The target is a putative HAD-hydrolase from an unclassified Candidatus Bathyarchaeota archaeon: MIKAIFFDLGDTLIKEEAFLAEEKVETVLYVHEVLESLMGKYKLAVICDTDASGEEVDALMKEAGIRQYFDTVVVSSEVGVAKPHERIFWVALRQLNLQPQEVIMVGNRISKDILGGNKIGMKTVLFRWNDRYPEEATDEMEEPDYTITSLKEILPIIAELV

The starting design is a 94-residue minibinder: SSAEEAEKILEELLELIKSGKLKELSAEDFKKKFSEAVKLAREDGDVDVVRKFLRSVADKIGNRRILFRFGFDGDPEVSEKDVEKLYKLIKKKQ

Structure prediction before any mutation:
């Protein structure tokens, strides 16, 4: 049933602290290991809210060494709407020829990633490896299907849903 | 309007940045001014003035990665900690 995993970018795959520093771009812990194990088995996409261009996001992901894992990268600045608006997710779904029920959305923002995914019927995973966004669900549509604190915890979740 | 007030504050900050005089403001004064401008822009529902400021700063300091952090619509993902980091980065580049 699950055919694809959609990921947020900032503080889900790439540590956002580098964005305000001259430090080298770093991935969040276990990102490479997890993407390596998913590549070739599932379609992979990034859904990113940013004022940066798609080319700039692409370059950032290449610098982080993760661009090669992804079939598509969807950027709010190019779509004209941001998460949780359904249209940004549907851009990726259409590009990959998927229905929402075939997709897991992984992100760190309840009000964006979880709400957006739930509203269109994707499975949702809240990834909380830091306390950057200490949101709490305020209603049923903001409740994630799963909450994880290490990205590799997604692997047994995917195995359960297959 | 609140967006015009925000723009005025941001133009003053941008002039200090462009002239190499940001050091004339403490980190605390920079934070207060920037946070005030963001609040005012939001009151009008027009965060474009903040977006334009950040793009100008990004271009001036040669670091467009700040645009990934300060987001699509000027969303309040901006914390005091992030503003302090921005101030330090700008000063380092002057």
């Amino acid at each position: 049933m699950i055919k694809a995993i959609f990921f947020d970018l900032g503080d889900t795959l790439i540590k956002e602290e580098a964005f305000l520093a001259e430090e080298k771009v770093e991935t969040v812990l276990y990102v490479h290991e997890v993407l390596e194990s998913l590549m070739g088995k599932y379609k992979l996409a990034v859904i990113c809210d940013t004022d940066a261009s798609g080319e700039e996001v692409d370059a950032l992901m290449k610098e982080a060494g993760i661009r090669q894992y992804f079939d598509t990268v969807v950027v709010s600045s190019e779509v004209g709407v941001a998460k949780p608006h359904e249209r940004i997710f549907w851009v990726a779904l259409r590009q990959l020829n998927l229905q929402p029920q075939e997709v897991i959305m992984v992100g760190n923002r309840i009000s964006k990633d979880i709400l957006g995914g739930n509203k269109i019927g994707m499975k949702t995973v809240l990834f909380r490896w830091n306390d950057r966004y200490p949101e709490e669900a305020t209603d049923e549509m903001e409740e994630p299907d799963y909450t994880i604190t290490s990205l590799k915890e997604i692997l047994p979740i995917i195995a359960e849903l297959v | 309007s609140s967006a015009e007030e925000a723009e005025k504050i941001l133009e003053e900050l941008l002039e200090l940045i462009k002239s190499g005089k940001l050091k004339e403001l403490s980190a605390e004064d920079f934070k207060k001014k920037f946070s005030e401008a963001v609040k005012l822009a939001r009151e009008d529902g027009d965060v474009d003035v903040v977006r334009k400021f950040l793009r100008s700063v990004a271009d001036k300091i040669g670091n467009r990665r700040i645009l990934f952090r300060f987001g699509f619509d000027g969303d309040p993902e901006v914390s005091e900690k992030d503003v302090e980091k921005l101030y330090k980065l700008i000063k380092k580049k002057q």

Let's begin with the site. The target offers a hydrophobic patch around F19, L20, V57 and L60, bordered by acids such as D51, E56 and E63, with R109 and R132 supplying positive charge. The binder meets it with a loop carrying F68, R69 and F70, flanked by its third and fourth helices.

Every structure and effect we discuss is a computational prediction, and none has been confirmed by experiment. Swaps are always in the binder, and each variant is compared with the reference, the best design so far.

## Variant 1: positions 66 and 70

We open with I66->V and F70->P in the loop. I66 only grazes target L20, while F70 rests against it.

The modelled interface deteriorates, and no reliable pose emerges. Proline removes an aromatic ring and constrains the backbone, which could disturb the loop, though the smaller valine may contribute too.

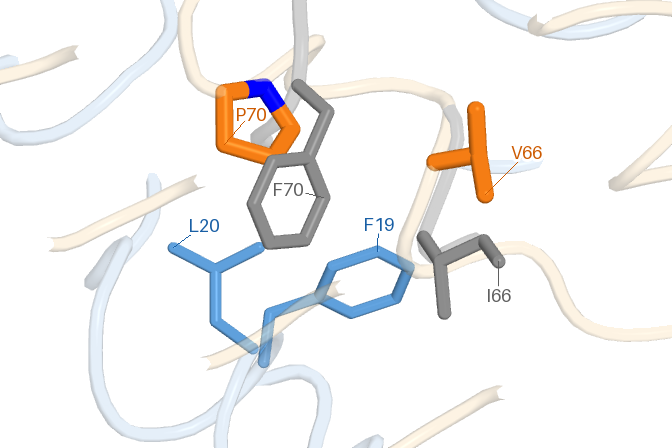
F70->P and I66->V near target F19 and L20, with old side chains in gray, new ones in orange and target residues in blue. Only one of the repeated predictions is pictured each time, with dashes for its possible hydrogen bonds; the description keeps to bonds found in a majority of the models.

## Variant 2: positions 63 and 77

Next come N63->Y and E77->D. N63, in the loop, brushes target F19, and E77, in helix 4, forms a salt bridge with target R109.

This variant outperforms the starting design in silico and becomes the reference, so both swaps carry forward. Y63 lies against target F19 and E23 and hydrogen-bonds to the F19 backbone. The shorter D77 gives up the bridge, only skimming target R109, R132 and Y133, while binder F72 gains contact with target D49. Tyrosine's ring and hydroxyl plausibly explain the gain, but this pair alone cannot establish that.

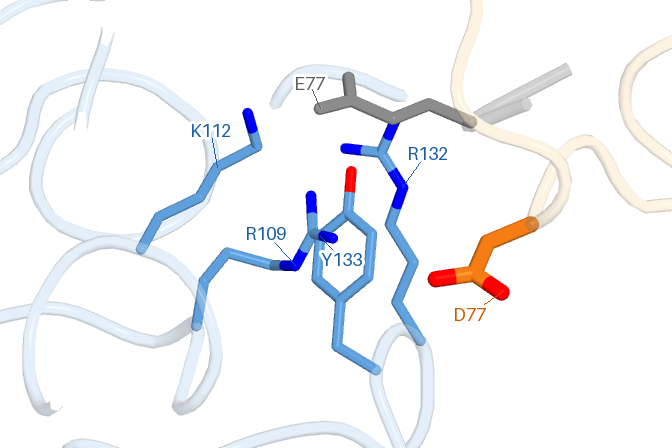
E77->D with target R109, K112, R132 and Y133.

## Variant 3: positions 63 and 65

Now take Y63->S and R65->K. Y63 holds the contacts we just saw, and R65 leans on target F19 while pairing with target E63.

The combination is computed to be unfavorable, and the pose shifts. S63 hydrogen-bonds to target E23, and K65 settles against target F19, L20 and E23. The bridge to target E63 disappears, and binder R64 and F68 let go of target E56. The new contacts apparently fail to repay those losses.

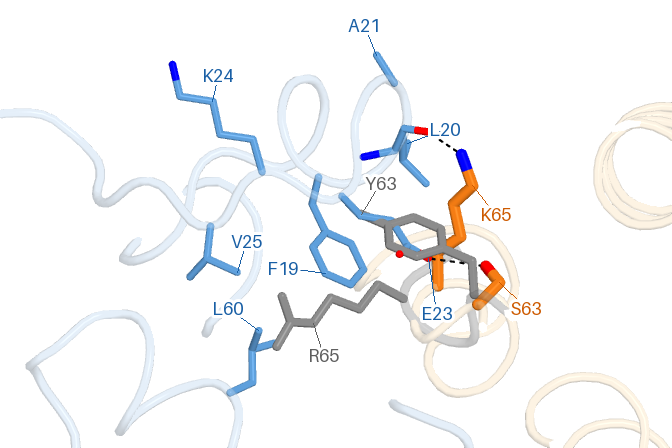
R65->K and Y63->S with target residues including F19, L20, E23 and L60.

## Variant 4: positions 68 and 82

Here we have F68->P and D82->Y. F68 nestles among target F19, A52, E56, V57 and L60. D82, in helix 4, sits near the like charge of target E17.

The modelled interface deteriorates sharply, leaving no trustworthy pose. I suspect the proline, which cannot fill the space a phenyl ring occupies, although the two swaps are not separated here.

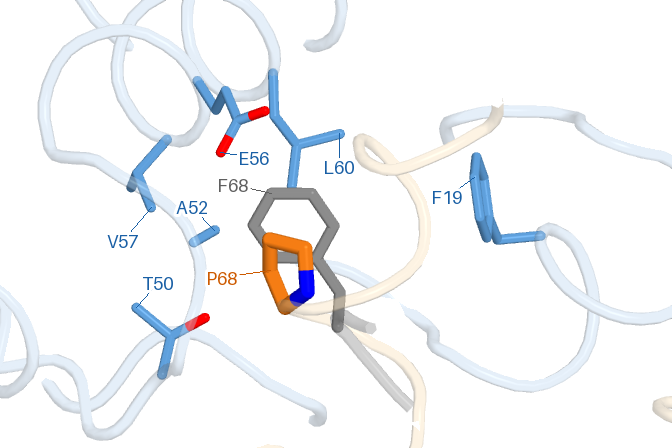
F68->P with target F19, T50, A52, E56, V57 and L60.

## Variant 5: positions 51 and 65

Two arginines change, R51->K and R65->M. Binder R51, in helix 3, pairs with target D51, and R65 contacts target F19 and E63.

In silico, the variant underperforms. K51 keeps its salt bridge. M65 touches target F19 and L60 but has no charge to offer E63, and binder F72 loses target D49. Both replacements of R65 forfeit the E63 bridge, suggesting that arginine's reach and charge are useful together.

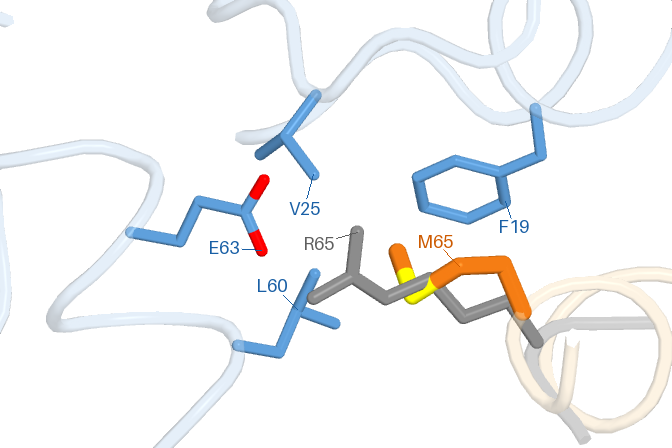
R65->M with target F19, V25, L60 and E63.

## Variant 6: positions 75 and 89

Consider D75->E with L89->A. In the reference, loop residue D75 bridges to target R109, and L89, in helix 4, rests on target E23.

These swaps are computed to be strongly unfavorable, and the binder cannot be placed with confidence. Glutamate keeps the charge but changes its reach, while alanine removes most of a hydrophobic side chain. Either could be responsible.

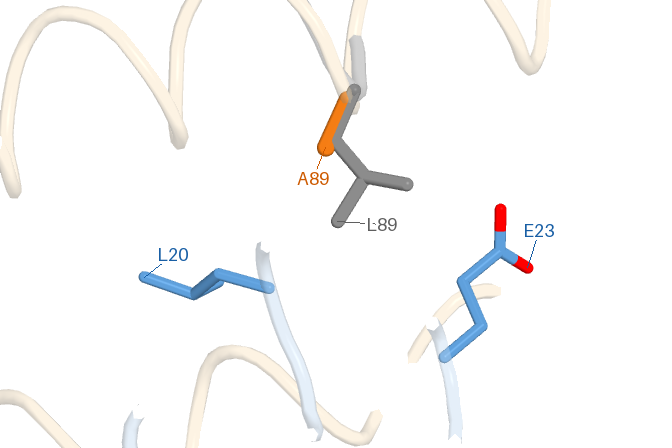
L89->A with target L20 and E23, the variant overlaid on the earlier design's pose.

## Variant 7: positions 24 and 63

This time the swaps are E24->D and Y63->N. Binder E24 has no stable contact with the target, whereas Y63 engages target F19 and E23.

The modelled interface deteriorates. D24 also makes no lasting contact, and N63 merely grazes target F19 and E22, without the backbone hydrogen bond. Losing the tyrosine is the likelier cause, since that is where the contacts change.

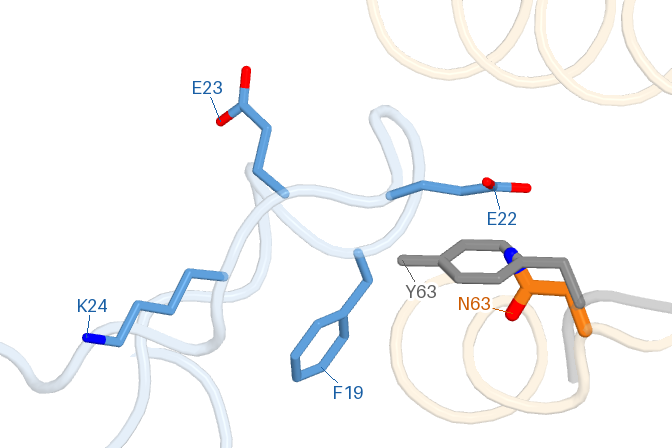
Y63->N with target F19, E22, E23 and K24.

## Variant 8: positions 72 and 89

We turn to F72->L and L89->M. Loop residue F72 lies against target D49, T50, S76 and A82, and L89 touches target E23.

The pair underperforms the reference in silico. L72 holds no consistent contact, M89 moves to target L20, and binder Y63 no longer rests on target F19. Both swaps preserve hydrophobic character, so the cost probably lies in size and shape.

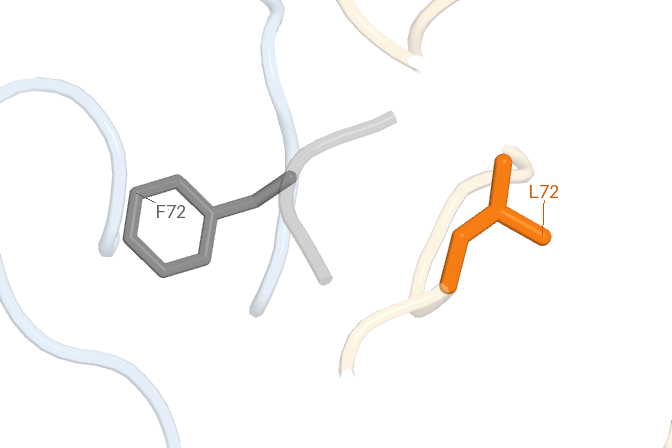
F72->L, with the old binder overlaid on the new pose and no target residue near enough to draw.

## Variant 9: positions 63 and 88

Here Y63->N is paired with K88->E. Y63 contacts target F19 and E23, while K88, in helix 4, has no persistent partner on the target.

The result is computed to be unfavorable. E88 stays unengaged, and N63 only brushes target E22. We have now seen this reversal beside two different swaps that make no stable contact, which strengthens the inference that tyrosine drove the gain in variant 2.

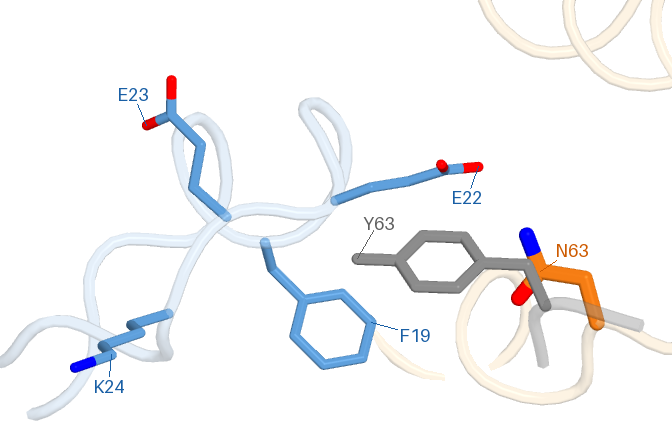
Y63->N beside target F19, E22, E23 and K24.

## Variant 10: positions 70 and 89

Next are F70->Y and L89->Q. F70 sits on target L20, and L89 on target E23.

The modelled interface deteriorates severely, with no dependable pose. Both swaps add polar groups to nonpolar side chains, and burying such groups without partners can be costly. Without a pose, that remains a guess.

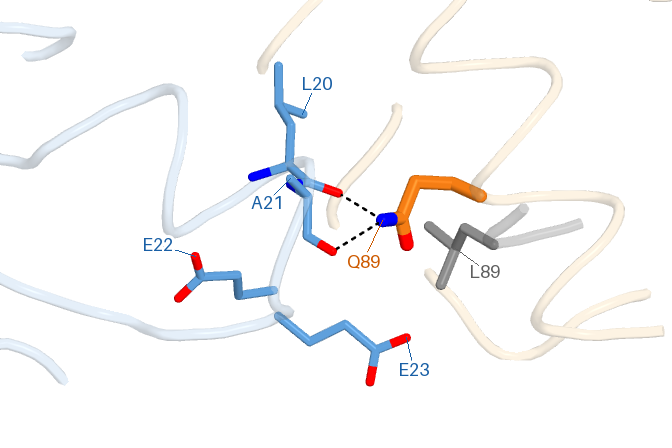
L89->Q with target L20, A21, E22 and E23.

## Variant 11: positions 67 and 72

Back in the loop, we have L67->D and F72->Y. L67 lightly touches target T50, and F72 contacts target D49, T50, S76 and A82.

This variant underperforms by a wide margin in silico and yields no credible pose. Aspartate would bring negative charge near target D49 and D51, and the tyrosine hydroxyl may not fit. We cannot tell which matters more.

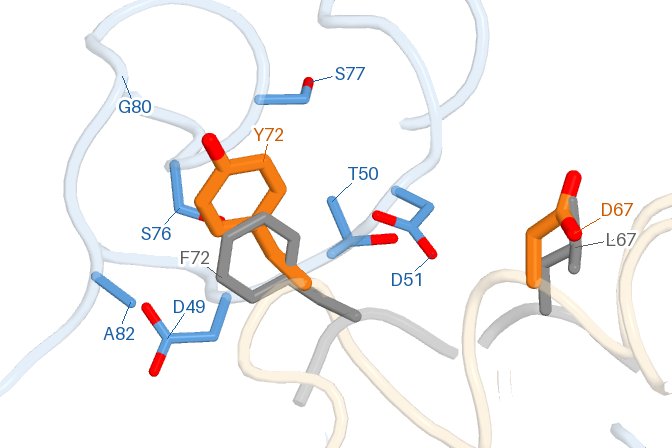
F72->Y and L67->D with target residues including D49, T50, D51, S76 and A82.

## Variant 12: positions 75 and 82

Two aspartates are replaced, D75->Q and D82->Y. D75 pairs with target R109, and D82 lies near the similarly charged target E17.

Together they are computed to be unfavorable. Y82 reaches target L20 and binder R64 settles against target E56, but Q75 finds no regular partner and binder F72 loses target D49. The missing R109 bridge may outweigh the gains. Because Y82 permits a pose here, suspicion in variant 4 falls more heavily on the proline.

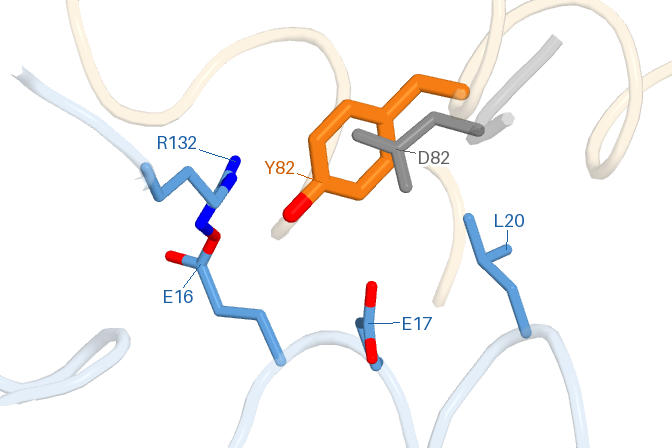
D82->Y with target E16, E17, L20 and R132.

## Variant 13: positions 55 and 82

Now for R55->V and D82->V. R55, in helix 3, bridges to target D51, and D82 is still close to target E17.

The modelled interface is essentially unchanged, and we keep the reference. V55 rests on target D51, V82 grazes target L20, and binder F68 adds contact with target T50. Losing an attraction and relieving a repulsion may cancel out, or neither may matter much.

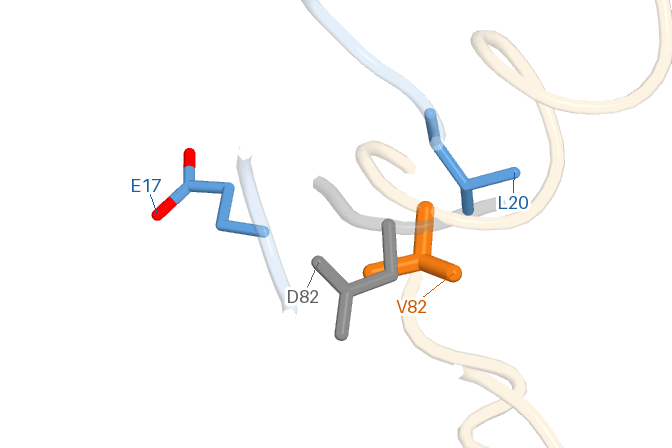
D82->V with target E17 and L20.

## Variant 14: positions 66 and 69

Take I66->Y and R69->W. In this reference, I66 rests on target L20. R69 touches target E16, L20 and R132, forming a salt bridge with E16 and a backbone hydrogen bond to R132, whose positive charge lies close to its own.

The variant underperforms in silico. W69 spreads across target G10, I14, E16, F19 and L20, but both polar links are gone, and Y66 only skims target F19 and L20. Binder Y63, F70 and F72 lose their packing against target F19, L20 and D49, respectively. Two bulky additions may crowd the loop.

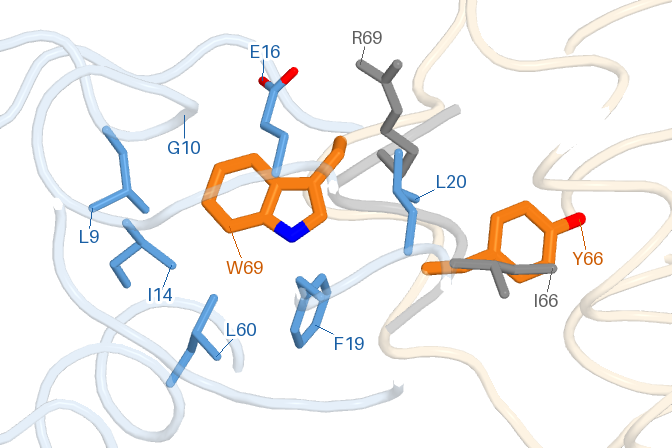
R69->W and I66->Y with target L9, G10, I14, E16, F19, L20 and L60.

## Variant 15: positions 63 and 82

Here the swaps are Y63->L and D82->H. Y63 packs and hydrogen-bonds at target F19, and D82 neighbors target E17.

The modelled interface deteriorates drastically, and no convincing pose is found. Leucine lacks tyrosine's ring and hydroxyl, but so do serine and asparagine, which both allowed a pose. The size of this drop is unexplained, and histidine may share the responsibility.

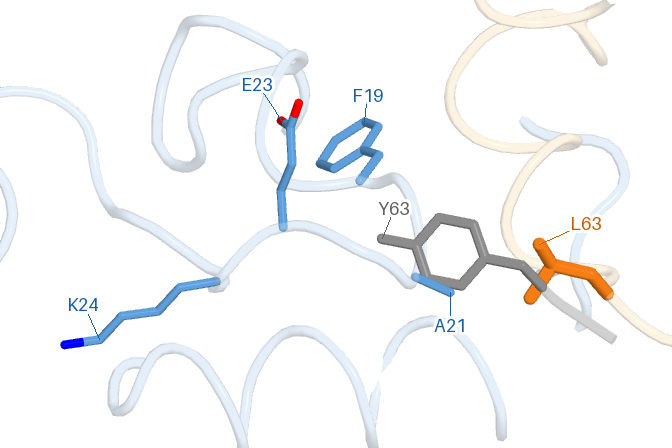
Y63->L with target F19, A21, E23 and K24.

## Variant 16: positions 69 and 85

Now consider R69->F and K85->I. R69 contacts target E16, L20 and R132. K85, in helix 4, bridges to target E17 and leans on target L20.

This pair is computed to be strongly favorable and becomes the reference. The pose shifts, and F69 sits among target L9, G10, I14, E16, F19, L20 and L60, keeping the backbone hydrogen bond to target R132. I85 covers target L20 and A21. Binder Y63 leaves target F19 to hydrogen-bond with target E23, and binder F72 loses target D49.

The likely explanation is that better hydrophobic burial, with one less positive charge beside target R132, outweighs the lost salt bridges. Phenylalanine reaches target L9 and L60, which tryptophan did not, so it may fit more deeply. Each ring came with a different second swap, however, and we cannot credit F69 alone.

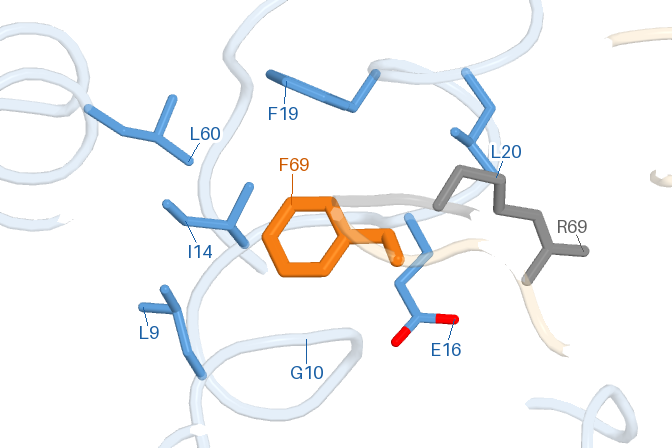
R69->F with target L9, G10, I14, E16, F19, L20 and L60.

## What the target wants

The best design overall is variant 16, carrying N63->Y, E77->D, R69->F and K85->I. It far outperforms the starting design in silico, with a confidently predicted interface.

Its sequence is: SSAEEAEKILEELLELIKSGKLKELSAEDFKKKFSEAVKLAREDGDVDVVRKFLRSVADKIGYRRILFFFGFDGDPDVSEKDVEILYKLIKKKQ

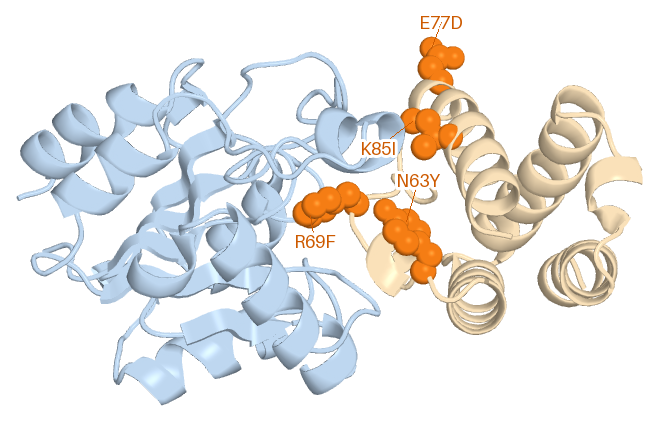
The whole final complex, with the target in pale blue, the binder in pale orange and side chains that differ from the start as orange spheres.

The predictions favor a hydrophobic center. Binder F68 fills the patch around target F19, V57 and L60, F69 reaches toward target L9 and I14, and F70 and I85 cover target L20. Beside these, they favor tyrosine at binder position 63, with its ring and hydroxyl, and leucine at 89, both near target E23.

Around the rim, the final model favors complementary charges. Binder R55, R64, R65 and K81 pair with target D51, E56, E63 and E17, respectively, and binder K92 and K93 with target E23. Binder D73 meets target R109 and K112, and binder D82 now pairs with target R132.

As for what to avoid, the predictions disfavor variants with proline in the contact loop, polar replacements for its hydrophobic residues, tyrosine at 66 together with tryptophan at 69, or loss of R65. Swaps always came in pairs, so these warnings about single positions remain inferences. The broad preference is for closely fitting nonpolar side chains over target F19 and L20, ringed by matching charges.